A nanobody against ribosomal protein uL23

The target is large ribosomal subunit protein uL23 from the Patescibacteria group: MKLRPVLTEKSMSEAKKGNYTFFVERNMNKRQIRKMIEDVFGVKVVKVRTMNIVGEVRRTNTGKKRTIKPKKKAIVTLEGKDKIDLFGEVKK

The starting binder is a nanobody: EVQLVESGGGLVQPGRSLTLSCAASGFIIDGNLMGWYRQAPGKQRELVAAITDDMAFYADSVKGRFTISRDNAKNSIYLQMNSLRPEDTALYYCAAKDLETGANYWGQGTQVTVSS

Predicted structure:
């Protein structure tokens, strides 16, 4: 299972509003995504939205073939004033 | 055992440049989240820049002046700091997050001082 933070200007602008964006495995459901993000980042997630990104492109005309694997984007909303600290705090 | 070792800090005049390096051992940076934090005296630690395999983020205060990069072959990340200002004076920490386990790792820091 691979979690990848999306670090674009748009996603980081949404993060200021409490909405955090990740790429996740396509086969994950919202409950699995919520738990994974809560476990990895130590936060409370109140809402998960998902979007499937379909990007299969085949090029057979000139001999180059590329398979772009579908992926899932998840946008999570945190409780209240909670924020994701990407690296966590140093614990005593 | 995991170690993150920063280097490249020093004393420089405003407007000059520095390159920080962070070498990781016992931890593979490929596929994980890496970043730079800084902490000035009397202030909270703040994220300066972060990098994944294919994307980078910068704090507003450094955008356009700092560039984070990675070299998977050397298992290292770098921070190119241009147009340095006195407010960039801080202890700069390398940080890592294992995106599979959630574990966090921190270096000891390298001091950057920007002063006339």
């Amino acid at each position: 299972m691979k979690l990848r933070p999306v670090l674009t200007e748009k996603s980081m602008s949404e993060a200021k509003k409490g909405n955090y964006t990740f790429f996740v495995e396509r086969n994950m459901n919202k409950r699995q995504i919520r738990k994974m993000i809560e476990d990895v980042f130590g936060v409370k997630v109140v809402k998960v939205r998902t979007m499937n990104i379909v990007g299969e492109v085949r090029r057979t005309n000139t001999g180059k073939k590329r398979t772009i694997k579908p992926k899932k984007k998840a946008i999570v909303t945190l409780e209240g004033k909670d924020k994701i600290d990407l690296f966590g705090e140093v614990k005593k | 055992e995991v170690q993150l070792v920063e280097s490249g800090g020093g004393l420089v005049q405003p407007g000059r440049s520095l390159t920080l390096s962070c070498a990781a051992s016992g931890f593979i940076i490929d596929g994980n989240l890496m970043g730079w934090y800084r902490q000035a005296p009397g202030k909270q630690r703040e994220l300066v820049a972060a990098i994944t395999d294919d994307m980078a983020f910068y704090a507003d205060s450094v955008k356009g002046r700092f560039t984070i990069s990675r070299d998977n072959a050397k298992n290292s990340i770098y921070l190119q700091m241009n147009s340095l200002r006195p407010e960039d004076t801080a202890l700069y920490y390398c940080a890592a997050k294992d995106l599979e386990t959630g574990a966090n790792y921190w270096g000891q820091g390298t001091q950057v001082t920007v002063s006339s």

All structures and outcomes described here are computed, and none has been measured. Residues are numbered sequentially along each chain, without an antibody numbering scheme, and every mutation is in the binder.

The site is built mainly from two target loops, one running from Arg4 to Leu7 and the other from Asp85 to Val90, with Met12, Val40 and Phe41 contributed by helices. In the starting design, the binder's Leu33, Tyr37, Leu47, Ala50, Ala95, Asn104 and Trp106 gather around target Phe87. CDR2 lies along the Arg4 loop, while Lys97 of CDR3 reaches target Val40 and Phe41. This design is the first running best.

1. Ile51Phe ranks about level with the starting design and is not kept. This CDR2 position only grazes target Leu7 with either side chain, so the aromatic ring finds little to pack against. The salt bridge to target Arg4 passes from the binder's Asp54 to Asp53, one carboxylate standing in for another.

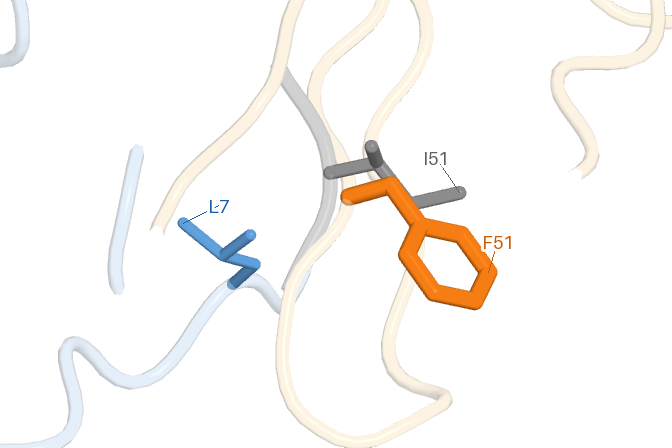
Ile51Phe beside target Leu7, with the old side chain in gray, the new one in orange and the target in blue. Only one of the repeated predictions is pictured each time, with dashes for its possible hydrogen bonds; the text follows the consensus of the predictions, so the two can differ.

2. Asp54Tyr/Met55Lys ranks worse than the running best. In CDR2, Asp54 forms the salt bridge to target Arg4, and Met55 lies against target Val6 and Leu7. The variant cannot be placed reliably, so its contacts are unknown. Removing an acid beside arginine and putting a positive charge on a nonpolar patch are both plausible costs.

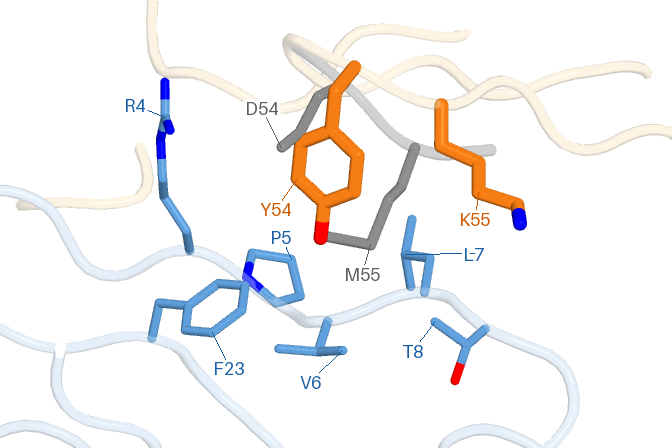
Asp54Tyr/Met55Lys with target Arg4 through Thr8 and Phe23.

3. Met55Asp/Phe57Ile ranks far better and becomes the running best. Asp55 gives up methionine's contact with target Val6, but stays against Leu7 and hydrogen-bonds to its backbone. Ile57, also in CDR2, covers target Leu7 and Met12 as phenylalanine does. Elsewhere, the binder's Thr52 meets target Arg4, and its Tyr37 loses a hydrogen bond to target Asp85. The gain may come from the new backbone bond, a better fit of the smaller side chain at 57, or both.

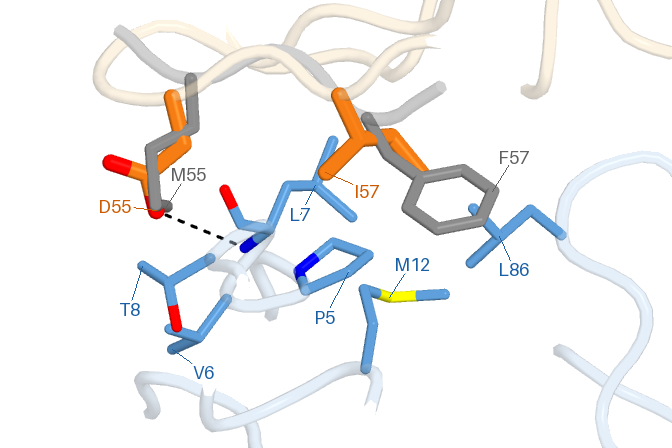
Met55Asp/Phe57Ile near target Val6, Leu7 and Met12.

4. With Ala96Trp/Asn104Trp, the design ranks far worse. In the running best, Ala96 of CDR3 has only marginal contact with target Phe87, while Asn104 rests on that ring and bonds to the backbone of target Gly88. No dependable model of the new complex emerges. Two indole rings may be more than this part of CDR3 can accommodate.

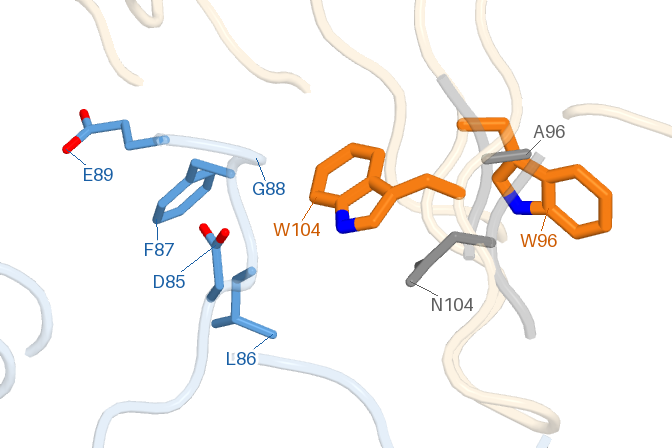
Ala96Trp/Asn104Trp with the target loop from Asp85 to Glu89.

5. Asp53Tyr/Glu100Asp ranks worse and is set aside. Both positions are peripheral here. Tyr53 in CDR2 leans on target Arg4, which the aspartate scarcely reaches, but the binder's Thr52 loses its own contact with that arginine. Asp100 in CDR3 brushes target Val40, as the glutamate does, and also Lys2. These small exchanges do not clearly explain the decline.

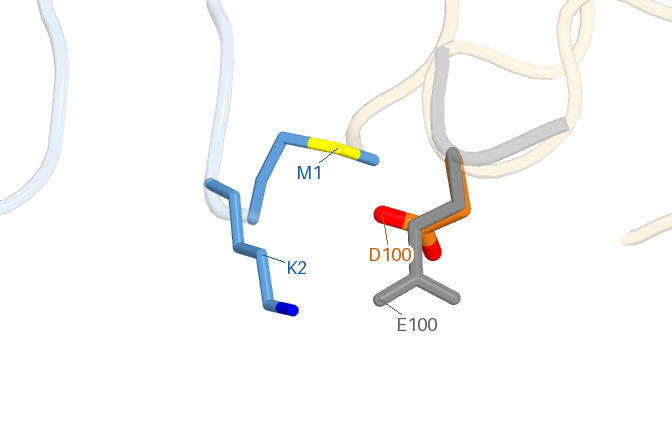
Glu100Asp near target Met1 and Lys2.

6. The single mutation Gly102Lys ranks far worse. Gly102 sits in CDR3, just within reach of target Val40, and the lysine variant has no reliable placement. The loop may depend on glycine's backbone freedom, or a charged side chain may be poorly suited to the nonpolar surface nearby.

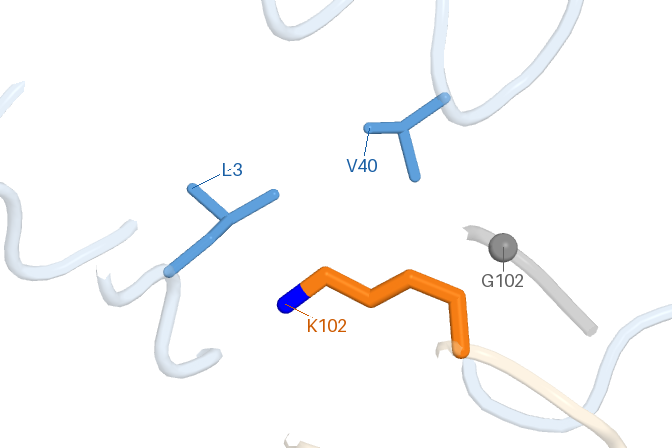
Gly102Lys with target Leu3 and Val40.

7. Asn104Val ranks better and is carried forward. Valine gives up asparagine's hydrogen bond to the backbone of target Gly88, keeps the contact with Phe87 and adds one with Glu89. The binder's Ala50 also closes on target Phe87, and its Leu33 and Thr52 on target Pro5. A compact nonpolar group beside the phenyl ring appears to be worth more than the polar bond it replaces.

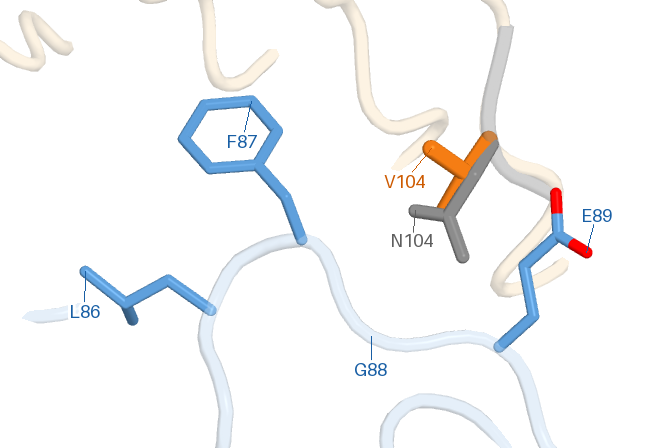
Asn104Val beside target Leu86, Phe87, Gly88 and Glu89.

8. Thr52Val/Ala56Ser/Val104Asn ranks worse than the running best. In CDR2, Val52 keeps target Leu7 and exchanges Pro5 for Arg4, while position 56 hardly touches Leu7 in either form. Asn104 lies on target Phe87 and bonds to its backbone. The binder's Asp55 leaves target Leu7 and, with Asp53, replaces Asp54 as the partner of target Arg4. Undoing Val104 is a likely cost, though the CDR2 rearrangement may contribute.

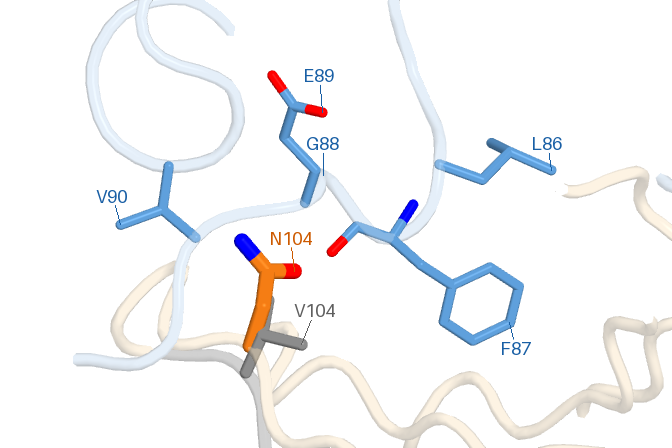
Val104Asn with the target loop from Leu86 to Val90.

9. The pair Thr52Val/Ile57Asn also ranks worse. Val52 again shifts from target Pro5 to Arg4. Asn57 stays on target Leu7 and Met12 and bonds to the Leu7 backbone, but the binder's Asp55 loses its own bond there. One hydrogen bond thus replaces another while an amide sits against two nonpolar side chains, which may account for the result.

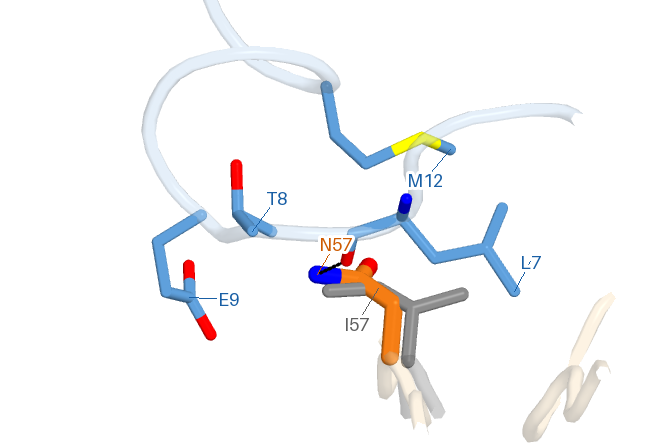
Ile57Asn with target Leu7, Thr8, Glu9 and Met12.

10. Gly35Phe/Ile57Leu ranks far worse. Gly35 of CDR1 lies at the fringe of target Phe87, and Ile57 covers target Leu7 and Met12. The variant's binding mode is too uncertain to read. Leucine is the more conservative change, so crowding of the Phe87 pocket by a new ring at 35 is the likelier cause, although neither mutation is tested alone.

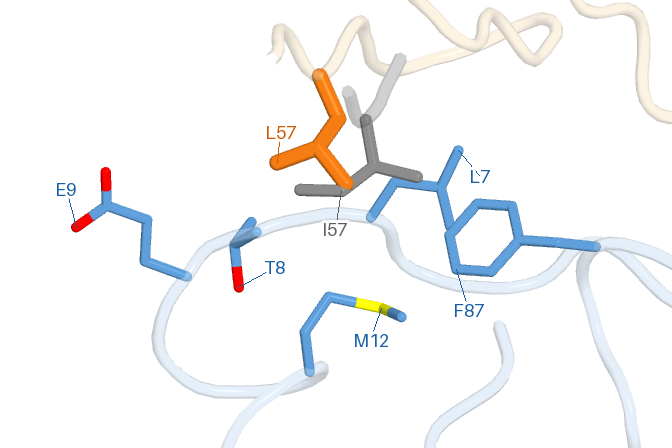
Ile57Leu with target Leu7, Met12 and Phe87.

11. Leu33Ile/Ala96Gly gives a design that ranks far worse. Ile33 in CDR1 meets the same target residues as leucine, namely Pro5, Leu86 and Phe87, and position 96 remains marginal. Only the contact between the binder's Thr52 and target Pro5 disappears, which hardly explains so large a fall. Altered branching at 33 or a looser backbone at 96 could matter.

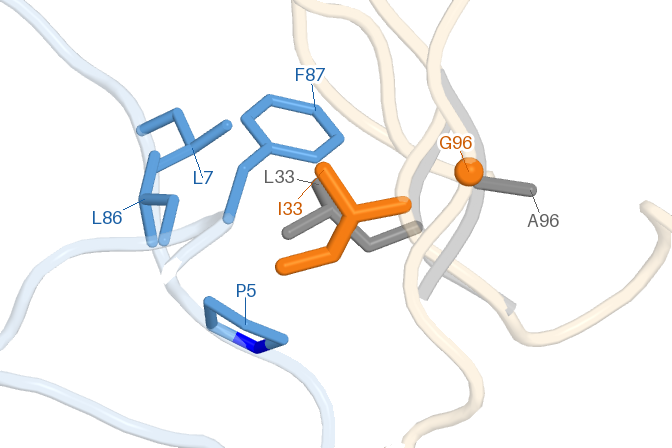
Leu33Ile/Ala96Gly with target Pro5, Leu7, Leu86 and Phe87.

12. Asp54Asn/Thr101Pro ranks far worse, leaving design 7 as the running best. Asparagine removes the charge with which Asp54 pairs with target Arg4. Thr101 only skims target Asp39, but proline restricts the backbone and could reshape CDR3. The variant yields no trustworthy pose, and either mutation could be responsible.

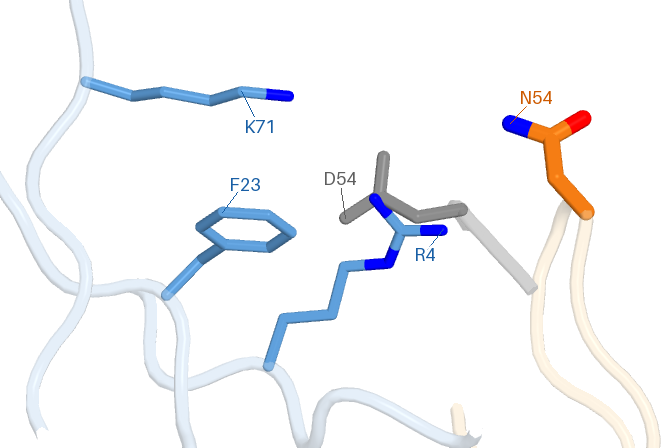
Asp54Asn with target Arg4, Phe23 and Lys71.

13. Thr52Val/Asp55Met/Lys97Arg ranks better, and all three mutations enter the running best. Lys97 bonds to the target backbone at Val40 and Gly88. Arg97, whose guanidinium group offers more hydrogen-bond donors, adds the backbones of target Asp85 and Leu86, while its packing narrows to Phe41. The restored Met55 trades aspartate's backbone bond for a broader contact across target Val6, Leu7 and Phe23. Val52 covers target Pro5 and Leu7 as threonine does. Target Arg4 now pairs with the binder's Asp53 in place of Asp54 and bonds to the backbone of its Gly31. The Arg97 network is an attractive explanation, but its share of the gain is not isolated.

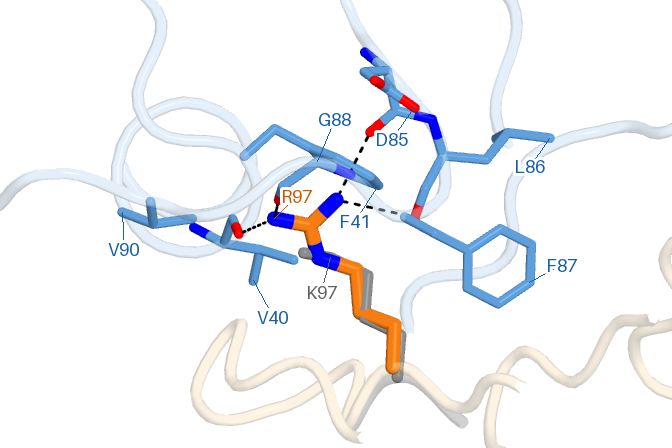
Lys97Arg with target Val40, Phe41 and Asp85 through Gly88.

14. Val104Asn, now made alone, ranks far worse. Asparagine keeps the contact with target Phe87 and adds packing and a backbone hydrogen bond at Gly88, but the binder's Arg97 loses its bond to that same glycine. The two side chains may compete for the target backbone. Together with design 7, this supports a nonpolar residue at 104 whether lysine or arginine occupies 97.

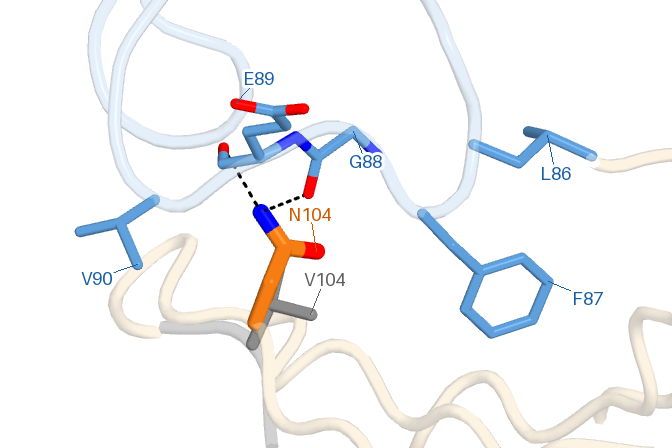
Val104Asn beside target Phe87, Gly88 and their loop neighbours.

15. Arg97Tyr ranks far worse than the running best. It removes the side chain that bonds to the target backbone at Val40, Asp85, Leu86 and Gly88, and no convincing arrangement of the complex remains. A rigid phenol with one hydroxyl presumably cannot replace a flexible cation that donates hydrogen bonds in several directions.

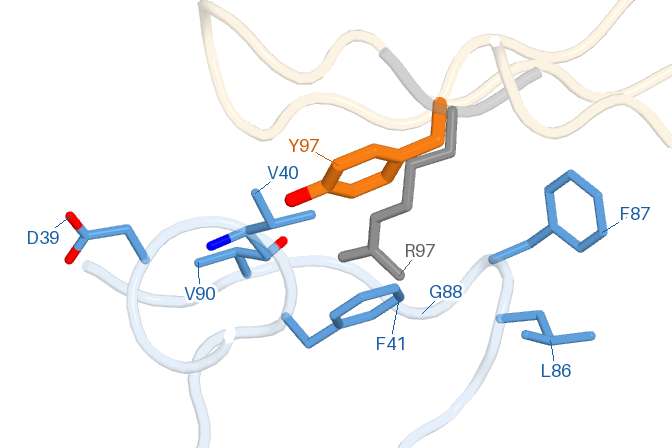
Arg97Tyr, laid onto the earlier design's pose, with target Val40, Phe41 and Leu86 through Gly88.

16. With Glu100Leu/Gly102Phe, the design ranks worse. Position 100 stays at the rim near target Met1, while Phe102 settles against target Leu3 and Val40. The binder also gains a hydrogen bond from Tyr37 to target Asp85 and a salt bridge from Asp60 to target Lys16. However, Arg97 loses its bond to target Val40, Ala50 leaves target Phe87, and Met55 leaves target Phe23. The added contacts seem not to repay these losses.

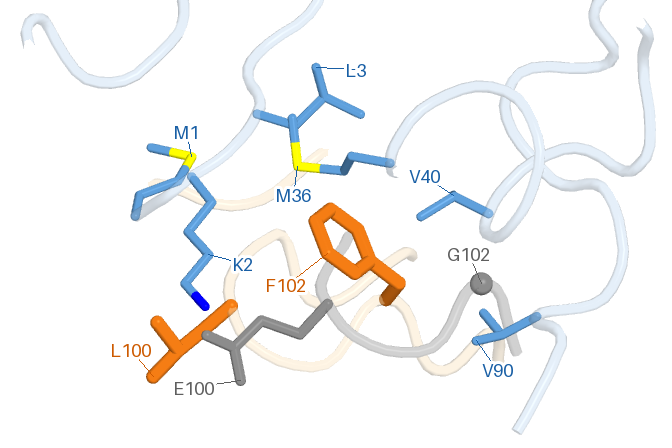
Glu100Leu/Gly102Phe near target Met1, Leu3 and Val40.

17. Met55Glu/Ala56Ser/Arg97Lys ranks worse and is not kept. Glu55 bonds to the backbone of target Leu7 but lacks methionine's contacts with Val6 and Phe23, and Ser56 stays peripheral. Lys97 gains packing on target Val40 and Phe87 but drops the backbone bonds to Asp85 and Leu86. The binder's Gly31 also loses its bond to target Arg4. The result mirrors design 13, again without separating positions 55 and 97.

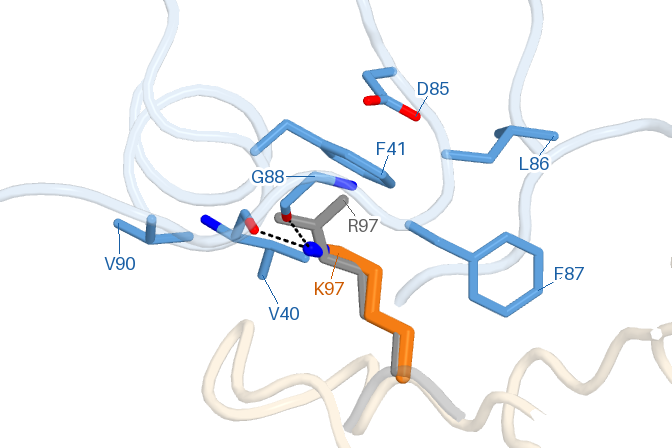
Arg97Lys with target Val40, Phe41 and Asp85 through Gly88.

The best design overall is design 13, which ranks far better than the start and has a confidently predicted interface. Its net mutations are Thr52Val/Phe57Ile/Lys97Arg/Asn104Val, position 55 having returned to methionine.

Its sequence is: EVQLVESGGGLVQPGRSLTLSCAASGFIIDGNLMGWYRQAPGKQRELVAAIVDDMAIYADSVKGRFTISRDNAKNSIYLQMNSLRPEDTALYYCAARDLETGAVYWGQGTQVTVSS

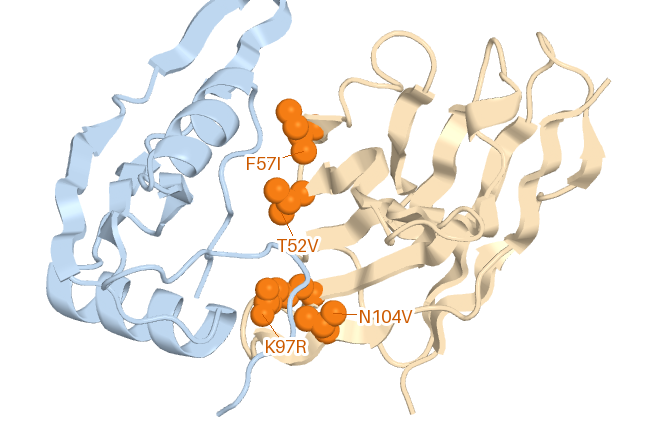
The whole final complex, with the target in pale blue, the binder in pale orange and the side chains that differ from the start as orange spheres.

Against this target, the predictions favor two nonpolar patches and a hydrogen-bond donor directed at exposed backbone. The first patch surrounds target Phe87 with the binder's Leu33, Tyr37, Leu47, Ala50, Ala95 and Val104. The preference for valine over asparagine at 104 is especially well supported, since single mutations show it in both directions. The second patch lays Val52, Met55 and Ile57 around target Leu7, reaching Pro5, Val6, Met12 and Phe23. These three choices rest on combined mutations, and aspartate at 55 also appears in an improved design.

At binder position 97, the predictions favor a long cationic donor, with arginine linking the target's Val40 helix to its Asp85 to Gly88 loop. Every running best also offers target Arg4 an aspartate from position 53 or 54. The clearest things to avoid are tyrosine at 97, lysine at 102 and asparagine at 104. Combined mutations add cautions against large rings at 35, 96 or 104, changing Leu33 and Ala96 together, a polar residue at 57, and removing either Asp53 or Asp54. An added contact or hydrogen bond is not in itself a predicted gain, particularly when it displaces one the binder already makes.